# Substitutions in a nanobody against a Pseudomonas Sel1 repeat family protein

The nanobody covers a mostly helical surface of its target, a Sel1 repeat family protein from Pseudomonas. This surface includes a short loop between arginine-bearing helices and a leucine-rich helix end that leads into an acidic tail.

Target sequence: MRVAEWLLDSPRLSESHNAKHLAGRLLKQPAREGVVAAQSRLGQLMCRECGNARDRRIGQDLLRQAARAGDHRAQVELGLLED

Starting nanobody: QVQLVESGGGLVQAGDSLRLSCAASGRTFSIHAMAWFRQAPGKEREFVAAIKESNGNTYYADSVRGRFTISKDNAKNTVNLRMNSLKSEDTAIYYCAALLREPGGSNGDYFFKYYWGQGTQVTVSS

The predicted pose of the binder on its target:
Amino acid sequence: MRVAEWLLDSPRLSESHNAKHLAGRLLKQPAREGVVAAQSRLGQLMCRECGNARDRRIGQDLLRQAARAGDHRAQVELGLLED
Amino acid sequence: QVQLVESGGGLVQAGDSLRLSCAASGRTFSIHAMAWFRQAPGKEREFVAAIKESNGNTYYADSVRGRFTISKDNAKNTVNLRMNSLKSEDTAIYYCAALLREPGGSNGDYFFKYYWGQGTQVTVSS
Repeated sequence: MRVAEWLLDSPRLSESHNAKHLAGRLLKQPAREGVVAAQSRLGQLMCRECGNARDRRIGQDLLRQAARAGDHRAQVELGLLED
Repeated sequence: QVQLVESGGGLVQAGDSLRLSCAASGRTFSIHAMAWFRQAPGKEREFVAAIKESNGNTYYADSVRGRFTISKDNAKNTVNLRMNSLKSEDTAIYYCAALLREPGGSNGDYFFKYYWGQGTQVTVSS
């Protein structure tokens, strides 16, 4: 979590394609383990950086998990993305 | 493609109000939502507010709820952000964003893509 947060929150790295890919890889295991912050950040990343419907669906499912656990940022993003 | 042009930024004092505007042109019929994000020095670009095109529902970050109001002018494809009770913590570059629905995959599948404006600086002095 801390390295992924640093990659996404650093002004030098936050817009780097490679930093976003690395952050996504680092967030997968915590998200599988049910860490709500990881589900929220990975879900947001997949929905924003996807180029296909599969990644959108995976990202939205992660956001649903985080939103049910009370993550406000995930609730907002999910509300925007769902019809 | 869609083009977004922000305006209304500037230098204000804490407690002041400011209104940002964003005009959209191009593929505006594909817009799913309009939003504002901001980026302060040393921080990641963060969500501020959004308004959904289909139903007008609004969404706010906790840090701005009750102080900021997003609204849209449907006739002009313009979204506005009214910022009241400004604090030094609100100092940032504010980016207009449009969330478009893009066709992707087979069988009517789709995905979303953000398009960004150039940003407008808001500076709040104490």

All structures and effects on binding described here are computed by prediction, not measured. Numbering is sequential along each chain and follows no antibody scheme. Each variant is made from, and compared with, the incumbent, meaning the best design so far.

## G104D

G104D, in CDR3, has a strongly positive predicted effect and becomes the incumbent. Glycine only grazes target A53, whereas aspartate rests against target N52 and A53 and hydrogen-bonds to the A53 backbone. Binder D109 and Y110 also gain polar contacts with target R56, and binder H32 with the backbone of target L81. The carboxylate may anchor CDR3 at the start of the target helix, where backbone amides tend to be exposed.

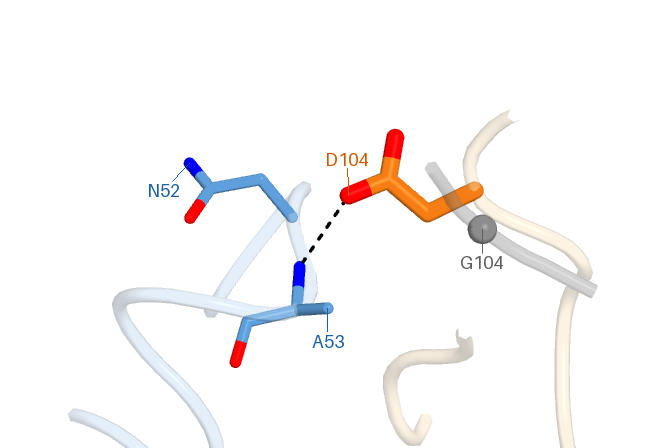
G104D beside target N52 and A53, with the old side chain gray, the new one orange and target residues blue. Dashes in these pictures mark polar contacts in a single prediction; a bond that most other predictions lack is treated as absent in the text.

## F111V

The predicted effect of F111V is neutral, so the incumbent stands. The CDR3 phenylalanine lies along target C50, G51 and N52. Valine gives up G51, while binder F112 picks up target C47 and Q60, which may compensate.

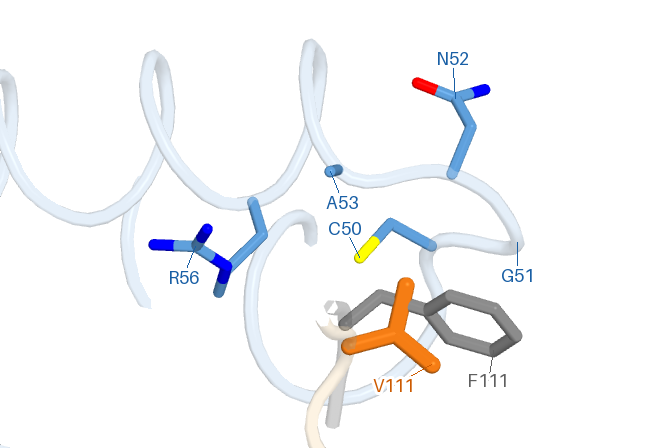
F111V with target C50, G51, N52, A53 and R56.

## Y114P

For Y114P, the predicted effect is strongly negative. The CDR3 tyrosine leans on target R48, and with proline no reliable binding arrangement emerges. Both the lost ring and the constrained backbone could contribute.

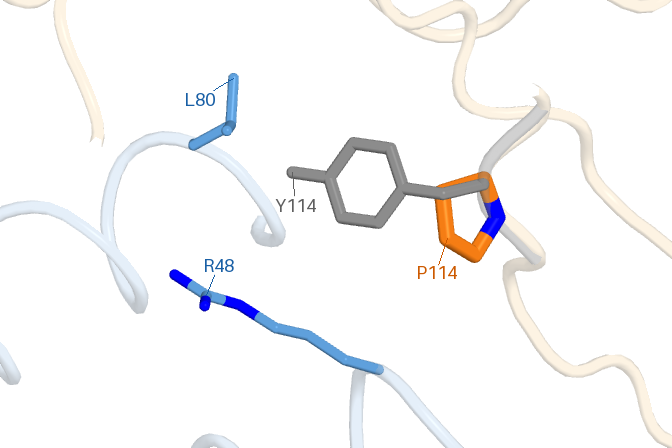
Y114P laid onto the earlier design's pose, near target R48 and L80.

## D104G+Y110P+F112Y+Y114P

Together, D104G+Y110P+F112Y+Y114P have a strongly negative predicted effect. The original CDR3 residues engage target R48, N52, A53, R56 and L81, but the variant cannot be placed with confidence. Y114P does this alone, so the other three substitutions cannot be judged here.

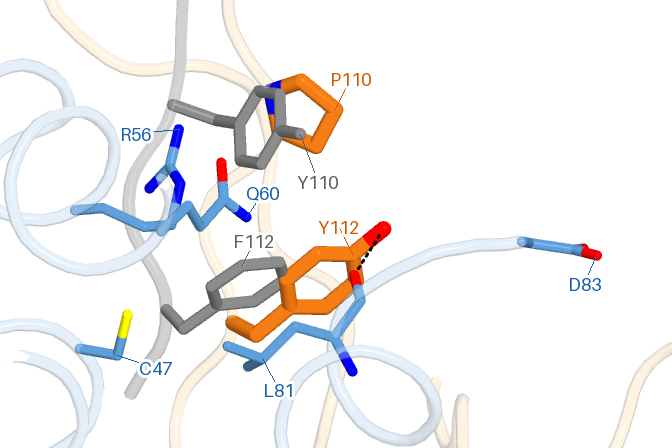
F112Y and Y110P with target C47, R56, Q60, L81 and D83.

## F111Q

F111Q is strongly negative in its predicted effect. The ring that covered target C50 to N52 is gone, and the binder's position becomes uncertain. Since the smaller valine is tolerated, glutamine's flexible, polar side chain is a likelier cause than lost bulk.

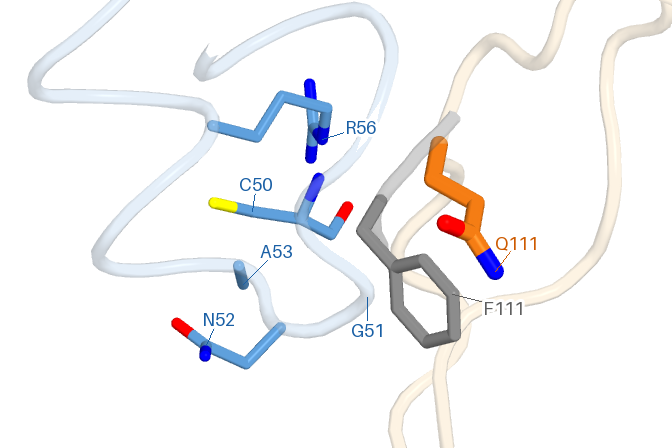
F111Q near target C50 to A53 and R56.

## F111Y

With F111Y, predicted binding is essentially unchanged, and the substitution is not kept. Tyrosine covers target C50, G51 and N52 as phenylalanine does, and its hydroxyl finds no new partner.

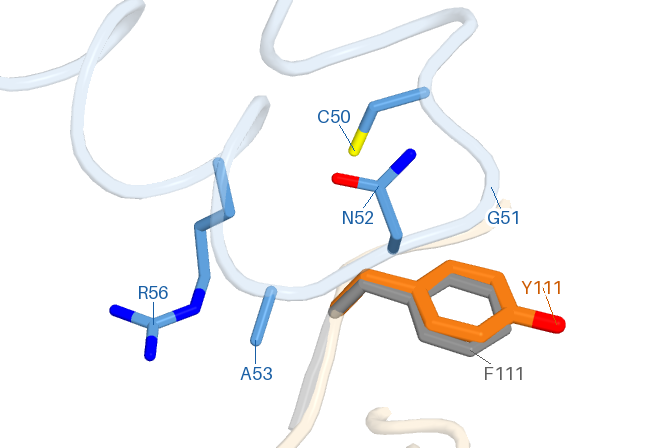
F111Y alongside target C50 to A53 and R56.

## Y110E

The predicted effect of Y110E is negative. The CDR3 tyrosine lies against target R56 and hydrogen-bonds to it through both backbone and side chain, while glutamate merely brushes target A53. Binder H32 and Y59 also lose their bonds to the target backbone. An opposite charge is apparently no replacement for a ring beside this arginine.

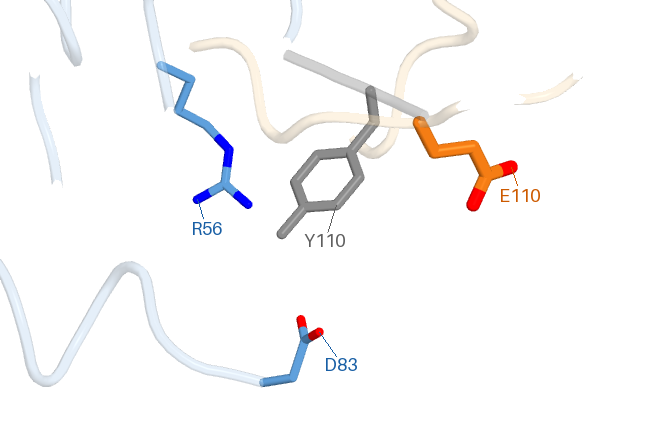
Y110E with target R56 and D83.

## F112W

F112W gives a positive predicted effect and is carried forward. Tryptophan preserves this CDR3 position's packing against target R56 and L81 and adds a hydrogen bond to target Q60. The indole probably suits this partly polar site because it combines a broad face with an NH donor, which phenylalanine lacks.

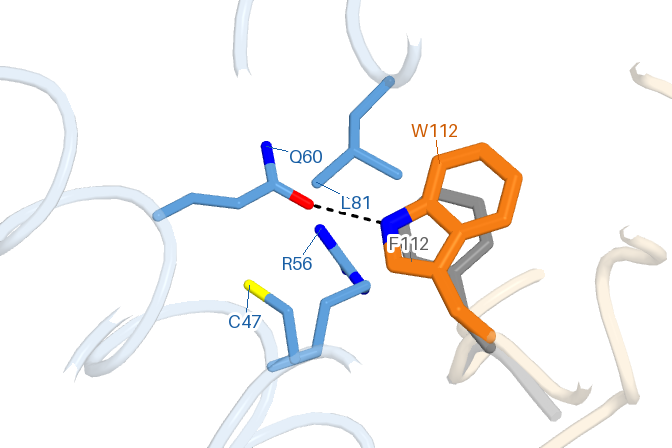
F112W among target C47, R56, Q60 and L81.

## Y59R+L99I+Y110F+F111Y

The predicted effect of Y59R+L99I+Y110F+F111Y is positive, and all four enter the incumbent. In CDR2, arginine keeps the tyrosine's bond to the backbone of target G79 but loses contact with target L80. In CDR3, isoleucine nestles against target L80 and L81, where leucine scarcely reached L81. Binder F110 loses the hydroxyl bond to target R56, and binder Y111 covers the same loop as before. Closer hydrophobic packing at position 99 is a plausible explanation, but no variant isolates it.

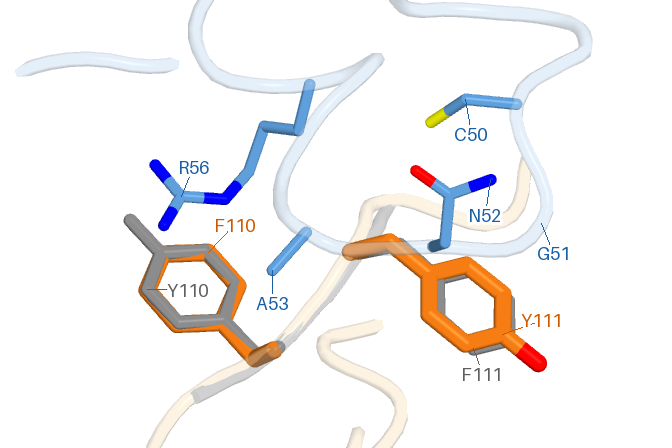
F111Y and Y110F with target C50 to A53 and R56.

## Y111H

Y111H is neutral in the prediction, leaving tyrosine in place. Histidine retains the contacts with target C50, G51 and N52, which suggests that polarity is acceptable here when it comes as a flat ring.

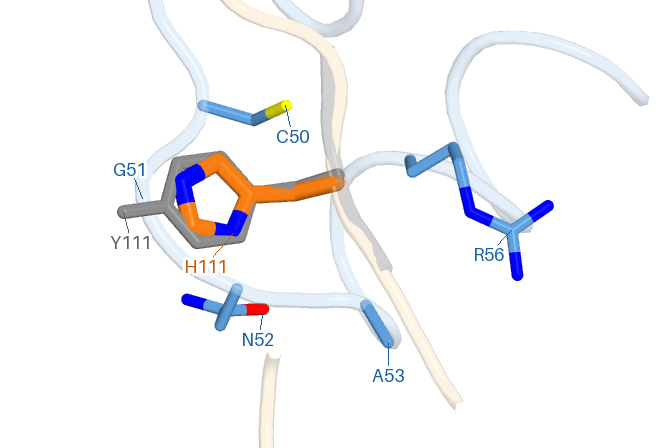
Y111H beside target C50 to A53 and R56.

## F110P

A strongly negative predicted effect follows from F110P. Phenylalanine's packing and backbone hydrogen bond with target R56 disappear, and proline makes no lasting contact. The binder shifts, and its K52 loses a salt bridge to target D83. Proline may distort CDR3 as well as removing the ring.

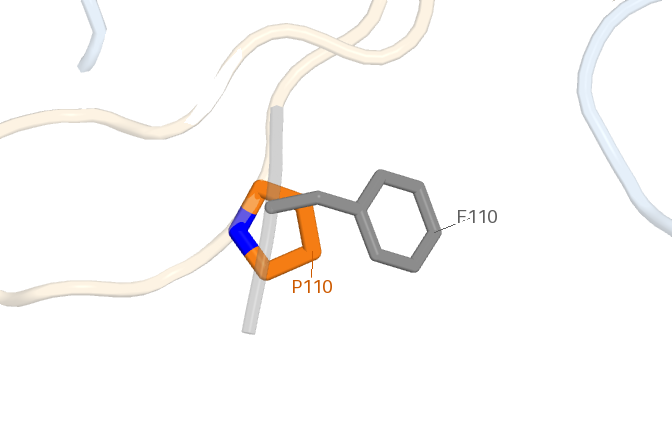
F110P with the old binder laid onto the new pose and no target residue close enough to draw.

## F110Y

Restoring tyrosine by F110Y has a neutral predicted effect, and phenylalanine stays. The side-chain hydrogen bond to target R56 returns, while binder R59 loses its bond to target G79. The ring and backbone contacts common to both residues seem to matter more than the hydroxyl.

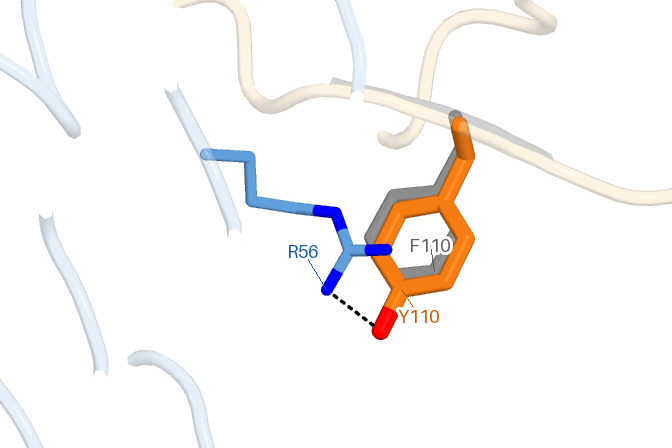
F110Y next to target R56.

## H32E+R59Q+D109Y+W112D

For H32E+R59Q+D109Y+W112D, the predicted effect is strongly negative, and no dependable complex is obtained. In the incumbent, H32 of CDR1 and R59 bond to the target backbone from G79 to L81. Binder D109 forms salt bridges with target R56 and R57, and binder W112 spans target R56, Q60 and L81. Removing those salt bridges and placing carboxylates near leucines and an acidic tail could each be costly, but the contributions cannot be separated.

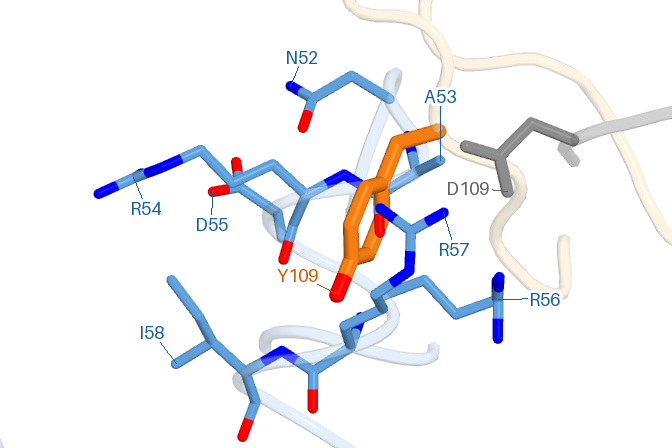
D109Y laid onto the earlier design's pose, with target N52 to I58.

## Y114L

Y114L has a strongly negative predicted effect. The incumbent's tyrosine contacts target R48 and L81 and hydrogen-bonds to target E77, whereas the leucine variant has no well-defined placement. Leucine lacks proline's backbone constraint yet also fares poorly, which points to a need for the tyrosine side chain itself.

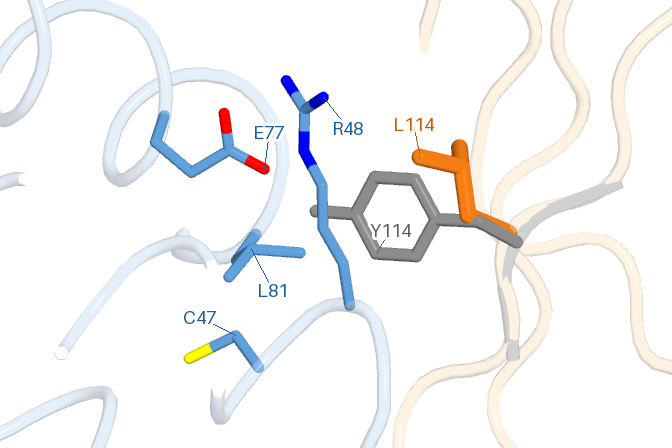
Y114L laid onto the earlier design's pose, near target C47, R48, E77 and L81.

## A35T+K52N+R59G+Y111H

The combination A35T+K52N+R59G+Y111H is strongly negative in its predicted effect. Binder K52, in CDR2, bonds to the backbone of target G79 and E82 and pairs with target D83, while asparagine only skims target L80. Glycine loses the arginine's hold on target G79, and the binder shifts, leaving its H111 in marginal contact. Position 35, in CDR1, is peripheral before and after. Because Y111H alone is neutral, the CDR2 losses are plausible causes, though neither is tested separately.

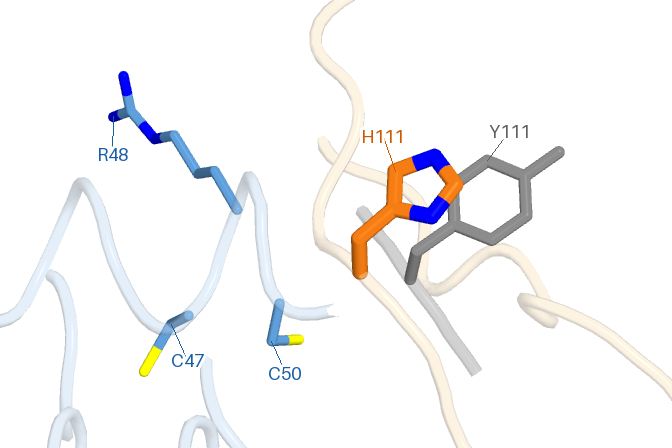
Y111H with the old binder laid onto the new pose, near target C47, R48 and C50.

## R59N+D109V+Y111F+W112V

R59N+D109V+Y111F+W112V yields a strongly negative predicted effect. Binder N59 loses target G79, and V109 touches target R57 without the aspartate's salt bridges. Binder F111 moves from the loop to target A53 and R56, while V112 keeps only target L81 among the tryptophan's partners. Lost charge pairing and reduced packing may both contribute.

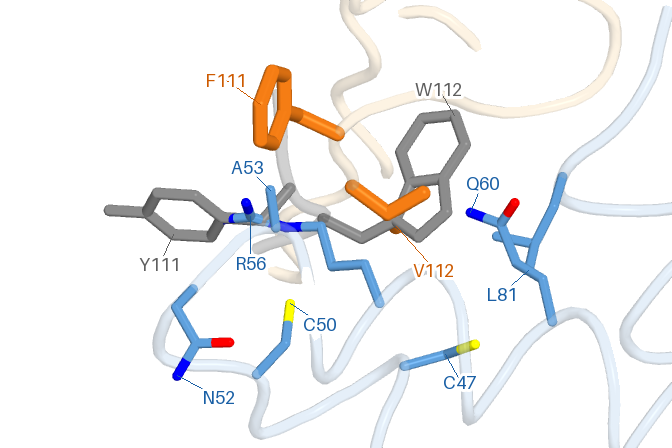
W112V and Y111F with target C47, C50, N52, A53, R56, Q60 and L81.

## The resulting design and what the predictions favor

The best design carries Y59R+L99I+G104D+Y110F+F111Y+F112W. Relative to the start, the predicted effect is strongly positive, and the interface is modelled with confidence.

Final nanobody: QVQLVESGGGLVQAGDSLRLSCAASGRTFSIHAMAWFRQAPGKEREFVAAIKESNGNTRYADSVRGRFTISKDNAKNTVNLRMNSLKSEDTAIYYCAAILREPDGSNGDFYWKYYWGQGTQVTVSS

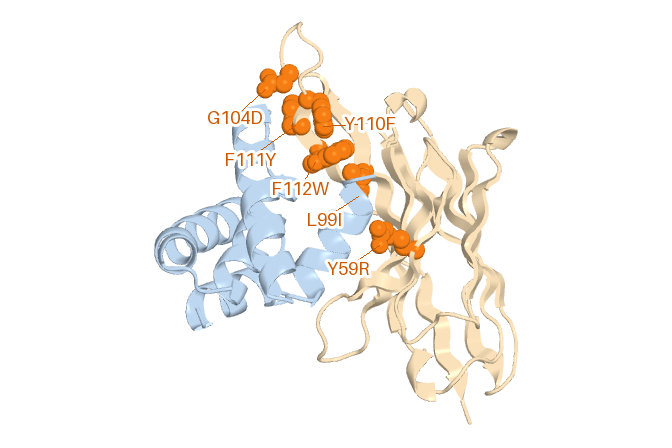
The final complex, with the target pale blue, the binder pale orange and side chains that differ from the start as orange spheres.

The predictions favor a CDR3 that meets the target's N52 to Q60 stretch with acidic and aromatic residues. Aspartate at binder position 104 gives the largest single gain, and D109 pairs with two target arginines. Position 110 accepts phenylalanine or tyrosine, 112 prefers tryptophan to phenylalanine, and 114 is best left as tyrosine. Position 111 is more permissive, taking phenylalanine, tyrosine, histidine or valine.

At the target's G79 to D83 end, the favored design offers hydrogen bonds to the backbone from binder H32, K52 and R59, and hydrophobic packing from I99 and framework F37 and F47. These roles rest on modelled contacts and, at most, combined substitutions. The predictions argue against proline at binder 110 or 114, glutamate at 110, glutamine at 111 and leucine at 114, and against combinations that strip away the salt bridges of K52 or D109.